Designing a minibinder for a cyclic nucleotide-binding domain-containing protein

The target is a cyclic nucleotide-binding domain-containing protein from Bacteroidota.

Target sequence: MFDVLFSHIEHKVALSDAEKSAIAAFFTFKKIRKKQFILEEGDICMHLSFVNKGLIKSYRLHEKGNEHISLFGWEGWWISDFNSYINQQPATLYIDAVEDTELFLLSRAQ

Starting binder: MSKKELFIKIFEKELKKEFKKNEEKLKKLMAKIESEEEITYETGRKFSEFSQVINDALFKAIEELLSQ

Computed backbone of the complex, before any changes:
């Protein structure tokens, strides 16, 4: 289940199965459907999102309703409003699913 | 404090450090994104540097946690 996440880590450091299990326990697995929001502008971002499967996008909305896409998040990518997450300020980005997507979430302790 | 809380604290510290280390590159990247009318699927792949910065922070946080 966590193979994609650990593949990005293990080429830099060897981890035992016990160490992988301990680290994996810090994450929450979540399935979201196409068009569901992970984050809406104005909300405080409480999670960093790692894409296990699927596709997500982050974007701003213009006054005419057009999306100005900042990033796509494919398998193996992190996507969040990092300023909102780090500084706990209102998000300036929308983040939603382009297709059905599996995420690993790393949440702030609150 | 819990092991998860310690990990998150370390990770956030490493994340801030990695963003500062890559500040000029990330500023140039953000300026390029802001200047384009549309980020396409193919051009979007060129902006993977944000994800790499976070992976580096995660790797370093794991190393630090395991050293304790």
């Amino acid at each position: 289940m966590f193979d994609v996440l650990f593949s990005h880590i293990e080429h830099k450091v060897a981890l035992s199965d016990a160490e992988k299990s301990a680290i994996a326990a810090f994450f929450t697995f979540k399935k979201i459907r196409k068009k569901q929001f992970i984050l809406e502008e104005g909300d405080i971002c409480m999670h960093l999102s790692f894409v296990n499967k699927g596709l997500i996008k982050s974007y701003r909305l213009h006054e005419k309703g057009n999306e100005h896409i900042s990033l796509f998040g494919w398998e193996g990518w992190w996507i969040s409003d990092f300023n909102s997450y780090i500084n706990q300020q209102p998000a300036t980005l929308y983040i939603d699913a382009v297709e059905d997507t599996e995420l690993f979430l790393l949440s702030r302790a609150q | 404090m819990s092991k998860k809380e310690l990990f998150i604290k370390i990770f956030e510290k490493e994340l801030k450090k990695e963003f500062k280390k890559n500040e000029e590159k990330l500023k140039k990247l953000m300026a390029k994104i802001e200047s384009e009318e549309e980020i396409t699927y193919e051009t979007g792949r060129k902006f993977s540097e944000f994800s790499q910065v976070i992976n580096d922070a995660l790797f370093k946080a794991i190393e630090e946690l395991l050293s304790q």

Every structure and outcome here is a computational prediction, and none comes from a laboratory measurement.

How would you classify the predicted effect of the binder replacement E36S on affinity: enhancing, neutral or detrimental? Neutral. The loop residue E36 only grazes the target's H68, and serine makes no lasting contact, so the glutamate probably contributes little. The parent sequence, meaning the best design so far, on which each candidate is built, stays unchanged.

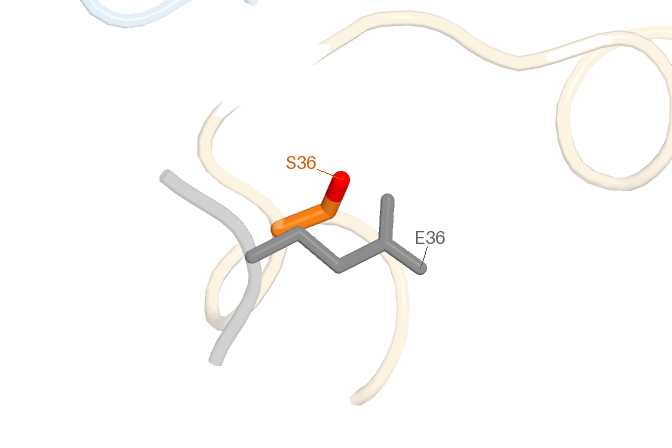
E36S in close-up, with the old side chain gray and the new one orange; target residues, blue in these views, are too distant to appear here. Dashes in these pictures mark polar contacts in a single prediction; the text goes by what most predictions agree on, which may be fewer bonds.

Where does the E37G candidate stand relative to the parent sequence in predicted binding? About level, and it is not adopted. Like its loop neighbor, E37 just brushes the target's H68, while glycine has no stable contact. Removing the whole side chain seems to cost little at this edge of the interface.

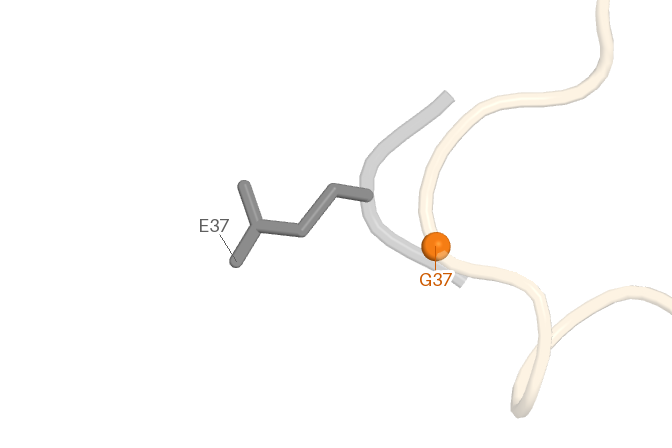
E37G in close-up, with no target residue near enough to be drawn.

Is the binder improved by K4L? It appears not; predicted binding worsens, so lysine stays. K4, in the first helix, lies against the target's F26 and hydrogen-bonds to its backbone. Leucine keeps the nonpolar contact, but its side chain cannot donate a hydrogen bond, which may account for the decline.

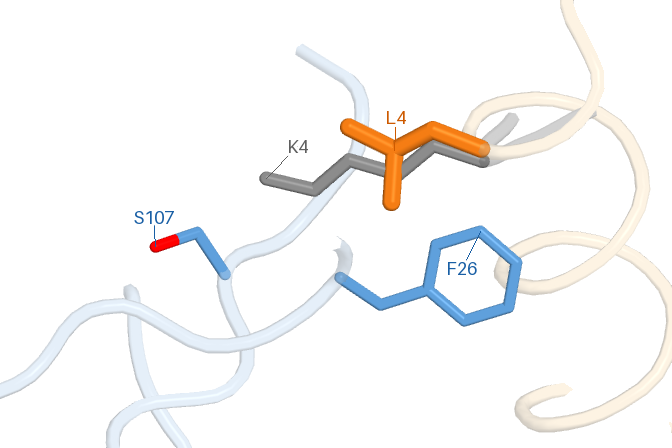
K4L beside the target's F26 and S107.

Assume E34D is introduced. Is binding predicted to drop? No, it is predicted to stay level, and the parent sequence stands. E34, in the first helix, forms a salt bridge with the target's R60, and aspartate forms it too. The pairing seems to tolerate an acid that is one carbon shorter.

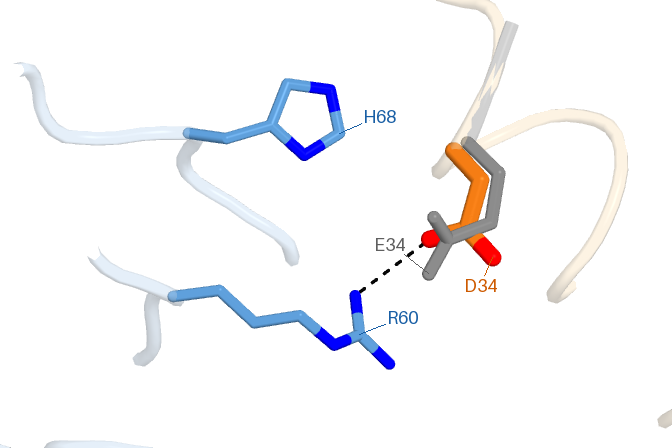
E34D with the target's R60 and H68.

Does F50I make the binder stick better to the target? No, computed binding stays roughly where it was, and the replacement is set aside. The binder's F50, in the third helix, rests against the target's L71. Isoleucine reaches both L71 and F82, suggesting that this hydrophobic patch does not require an aromatic partner.

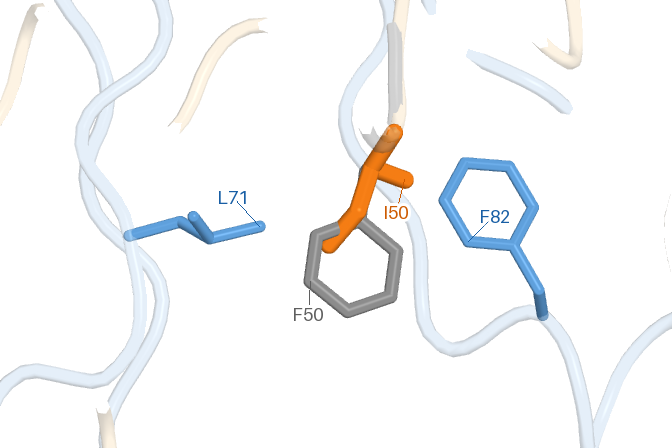
F50I with the target's L71 and F82.

Is F50V expected to be enhancing, neutral or detrimental for affinity? Neutral, so the binder keeps its phenylalanine. The smaller valine gives up the target's L71 and touches F82 instead, while the binder's F47 moves into contact with L71. Position 50 appears to accept hydrophobic side chains of quite different sizes.

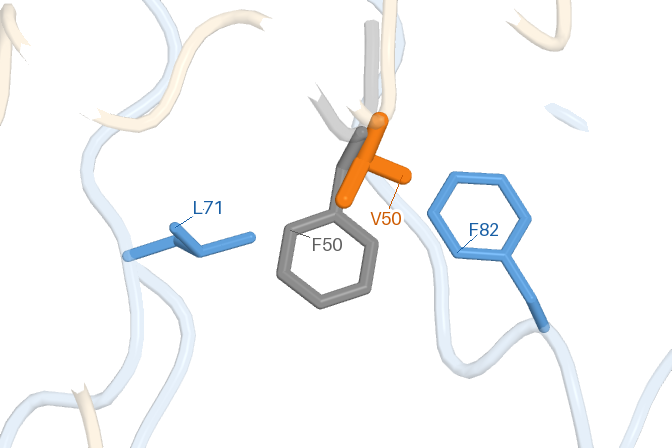
F50V with the target's L71 and F82.

How does the I8Q candidate compare with the parent sequence in predicted binding? It comes out ahead and becomes the new parent sequence. I8, in the first helix, lies against the target's L106 and R108. Glutamine instead hydrogen-bonds to the backbone of the target's S107 and touches A109. An amide is a natural partner for exposed backbone, which plausibly explains the gain.

Nearby, the binder's F19 picks up the target's I86, and its F50 picks up F82. The binder's E12 lets go of the target's Y85, and K4 loses its hydrogen bond to the target's F26, so that bond is apparently not indispensable.

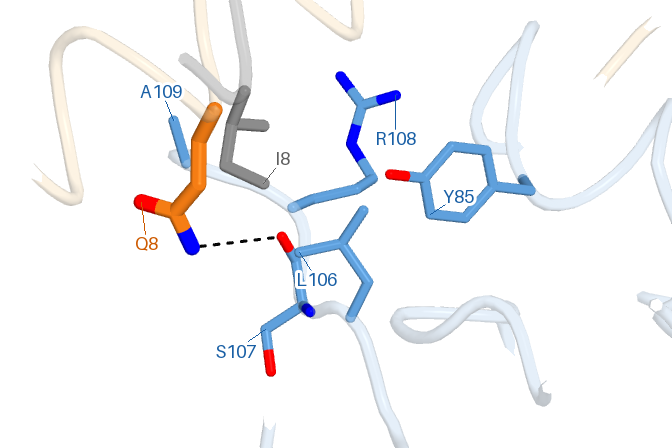
I8Q among the target's Y85, L106, S107, R108 and A109.

Does I39V improve the binder? It appears so; predicted binding rises, and V39 joins Q8 in the parent sequence. This loop position touches the target's I69 both before and after the replacement. Valine is the same kind of branched hydrophobic residue with one carbon fewer and may sit more comfortably, but the contacts do not explain the gain.

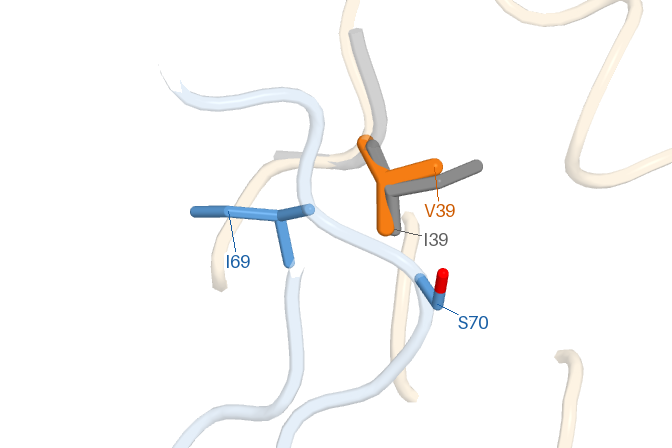
I39V next to the target's I69 and S70.

Suppose R45I is introduced. Is binding predicted to drop? Yes, sharply, and the candidate is discarded. R45, in the second helix, lies against the target's W74, whereas isoleucine holds no consistent contact. The binder's Y41 also loses its hydrogen bond to W74 and its contact with the target's L55, and the binder's I33 leaves the target's L71. A few new contacts elsewhere do not compensate. Arginine's long, flat-ended side chain suits a tryptophan ring, and a short branched one probably cannot reach it.

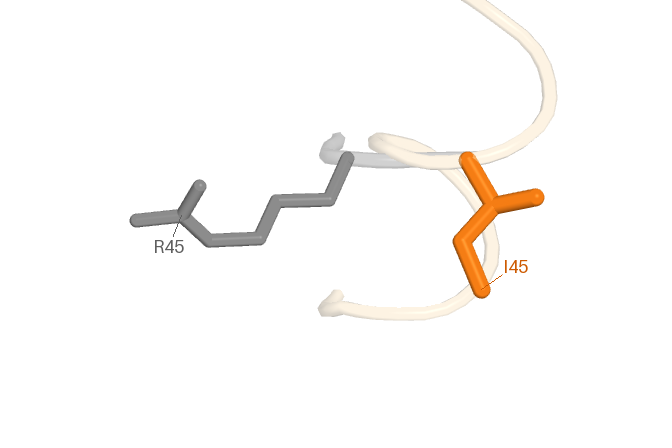
R45I, with the old binder laid onto the new pose and no target residue close enough to be drawn.

Would S48R make the binder hold the target more tightly? No, it makes predicted binding worse, and serine is retained. Both residues touch the target's W77 from the third helix, so the contacts offer no clear explanation. One possibility is that a long, charged side chain is awkward to accommodate where a small one already suffices.

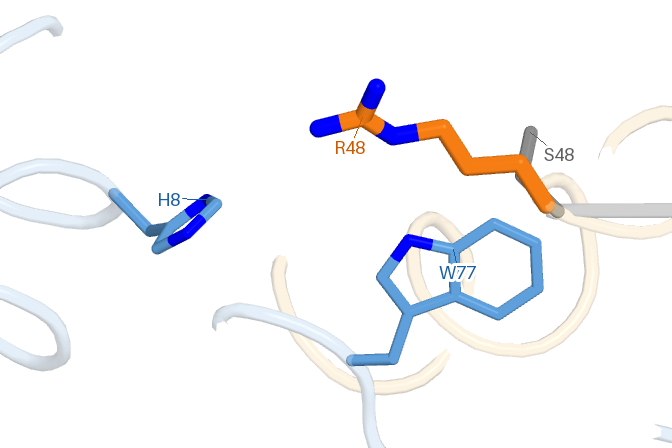
S48R with the target's H8 and W77.

Should the predicted effect of G44S be called enhancing, neutral or detrimental? Detrimental, so glycine stays. G44, in the second helix, only skims the target's W74 and W77. Serine touches the target's F72 and W74 and hydrogen-bonds to the backbone of F72, but the binder's Y41 loses its hydrogen bond to W74. Glycine may be useful because it leaves room for this helix to settle against the target.

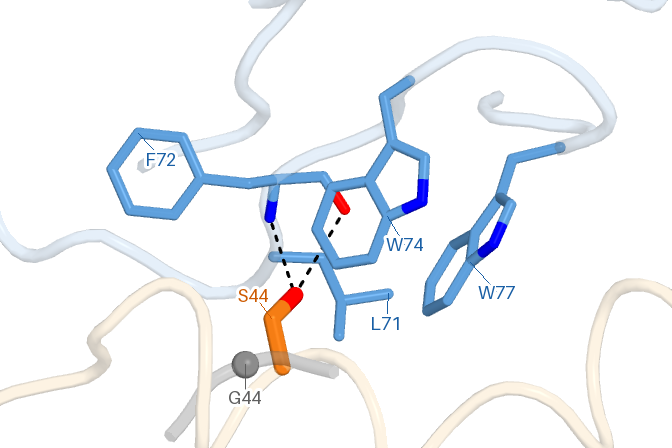
G44S among the target's L71, F72, W74 and W77.

Where does the L15F candidate fall relative to the parent sequence in predicted binding? Far behind, and it is dropped. The binder's L15, in the first helix, sits against the target's Y85 and I86. Phenylalanine keeps both and adds the target's L48 and F82, while the hydrogen bond from the binder's Y41 to the target's W74 disappears. The rigid ring may be too bulky for this hydrophobic site and shift the binder's seating, despite touching more of the target.

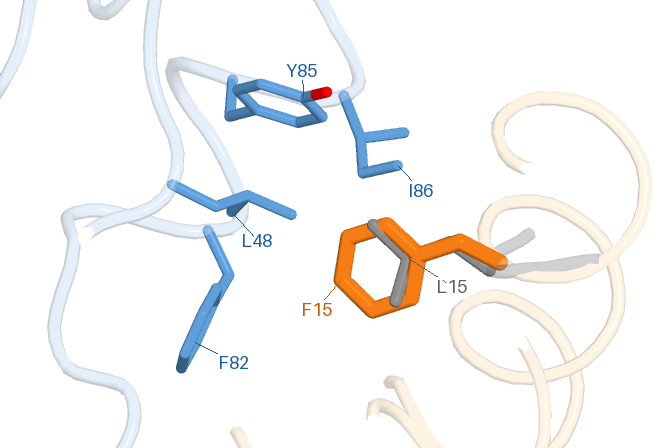
L15F among the target's L48, F82, Y85 and I86.

Is S51A an improvement to the binder? It appears not; predicted binding worsens greatly, and serine stays. S51, in the third helix, touches the target's W78 and hydrogen-bonds to its backbone. Alanine lacks the hydroxyl and merely grazes the target's W77. Other contacts rearrange, with the binder's L15 leaving the target's I86, I33 leaving L71, and Y41 losing its bond to W74. So large an effect from one oxygen suggests that the serine's hydrogen bond helps position the whole binder.

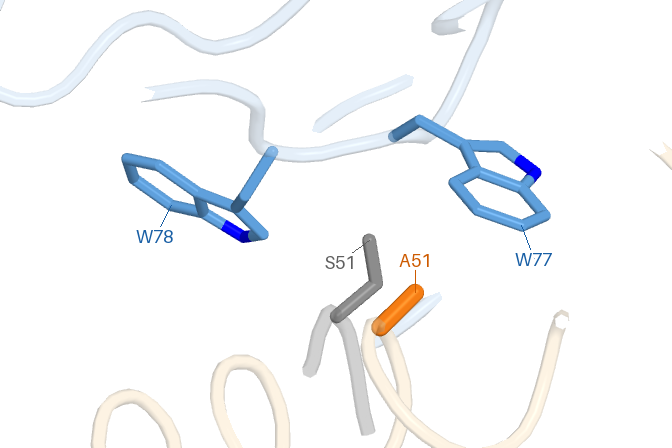
S51A beside the target's W77 and W78.

If L58F is introduced, is binding predicted to drop? No, it is predicted to stay level, and the parent sequence is kept. L58, in the third helix, touches the target's I9. Phenylalanine spreads across the target's L5, F6, I9, I23, F27 and W78, while the binder's I62 loses contact with I9. This hydrophobic pocket seems to have room for a ring, though the wider contact brings no net gain, perhaps because it comes partly at a neighbor's expense.

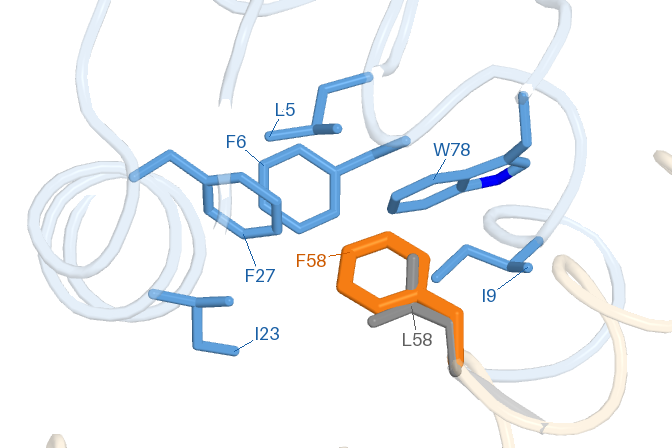
L58F among the target's L5, F6, I9, I23, F27 and W78.

Does V39R help the binder stick to the target? No, it makes computed binding much worse, so valine remains. V39 simply rests against the target's I69. Arginine keeps that contact, touches the target's H68, and hydrogen-bonds to both H68 and the backbone of I69. The new bonds do not explain the decline. With valine favored over both isoleucine and arginine, this loop position probably prefers a compact, uncharged side chain.

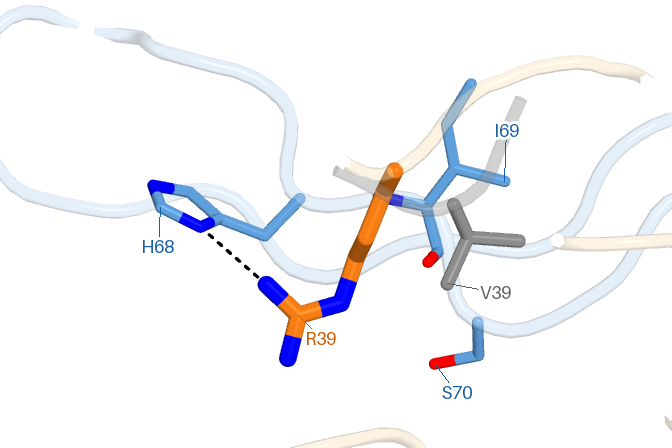
V39R with the target's H68, I69 and S70.

Which describes the predicted effect of I62T: enhancing, neutral or detrimental? Enhancing, and T62 joins Q8 and V39 in the parent sequence. Threonine keeps isoleucine's contacts from the third helix to the target's I9 and I23. The binder's F7 now reaches I23 as well, and its F47 touches the target's L71. Threonine is branched like isoleucine but smaller, so it may make room for F7. No hydrogen bond to the target appears that would credit its hydroxyl.

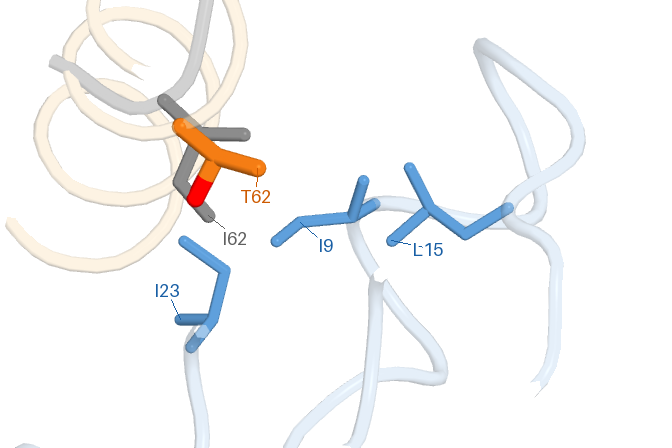
I62T with the target's I9, L15 and I23.

Where does the L15K candidate stand against the parent sequence in predicted binding? Far behind, and leucine is kept. The binder's L15 lies against the target's Y85 and I86, but with lysine the complex cannot be modelled reliably, so no new contacts can be described. Burying a charge in a hydrophobic patch is a likely cost. Taken with L15F, this suggests that the site needs both leucine's nonpolar character and something close to its shape.

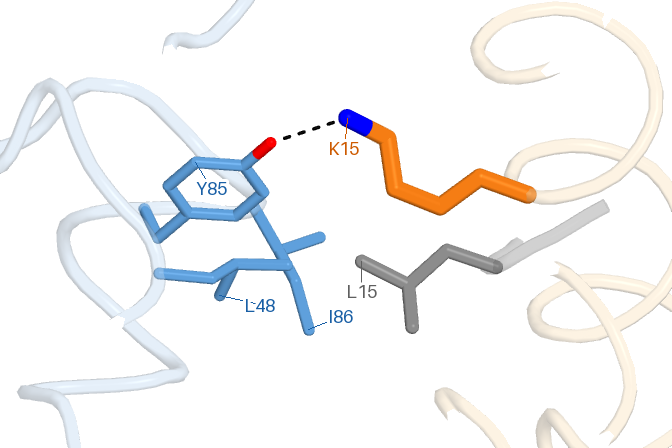
L15K with the target's L48, Y85 and I86.

Is the binder improved by I54Q? It appears not; predicted binding falls steeply, and the candidate is rejected. I54, in the third helix, sits against the target's W78 and F82, and glutamine keeps only W78. The binder's L15 trades the target's Y85 for F82, F19 loses I86, and Q8 loses a hydrogen bond to the backbone of R108. The amide that finds a backbone partner at position 8 here faces aromatic rings, and probably disturbs the hydrophobic cluster around them.

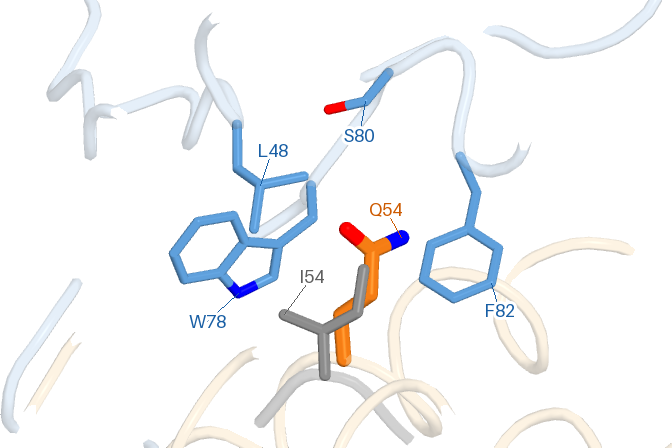
I54Q among the target's L48, W78, S80 and F82.

Which design is best overall? It is the one carrying I8Q, I39V and I62T. It is predicted to bind far better than the starting binder, and its interface is modelled with confidence.

Final binder: MSKKELFQKIFEKELKKEFKKNEEKLKKLMAKIESEEEVTYETGRKFSEFSQVINDALFKATEELLSQ

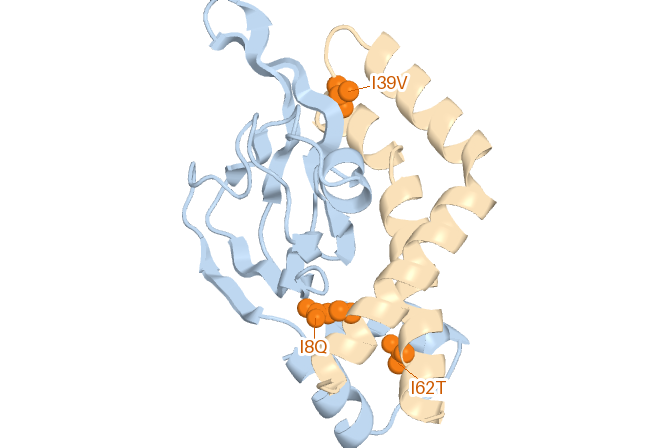
The final complex, with the target pale blue, the binder pale orange and the side chains that differ from the start shown as orange spheres.

What does this target want from a binder? The predictions favor a well-fitted hydrophobic center, with leucine at binder position 15 against the target's Y85 and I86, and isoleucine at 54 against its W78 and F82. They favor polar side chains that can reach the target's backbone, namely serine at 51 for W78 and glutamine at 8 for S107 and R108. Lysine does better than leucine at 4. Around the target's W74 and W77, they favor arginine at 45, glycine at 44 and serine at 48. The binder's Y41 was never replaced, but its hydrogen bond to W74 vanishes in several poorer candidates and may be worth preserving.

Compact branched residues are favored at 39, where valine meets the target's I69, and at 62, where threonine meets its I9 and I23. Binder positions 34, 36, 37, 50 and 58 tolerate the replacements tried without benefiting from them. The predictions argue against a ring or a positive charge at 15, an amide at 54, arginine at 39 or 48, adding a side chain at 44, shortening 45 to isoleucine and removing the hydroxyl at 51. They favor side chains that suit their site in size and chemistry over those that simply touch more of the target.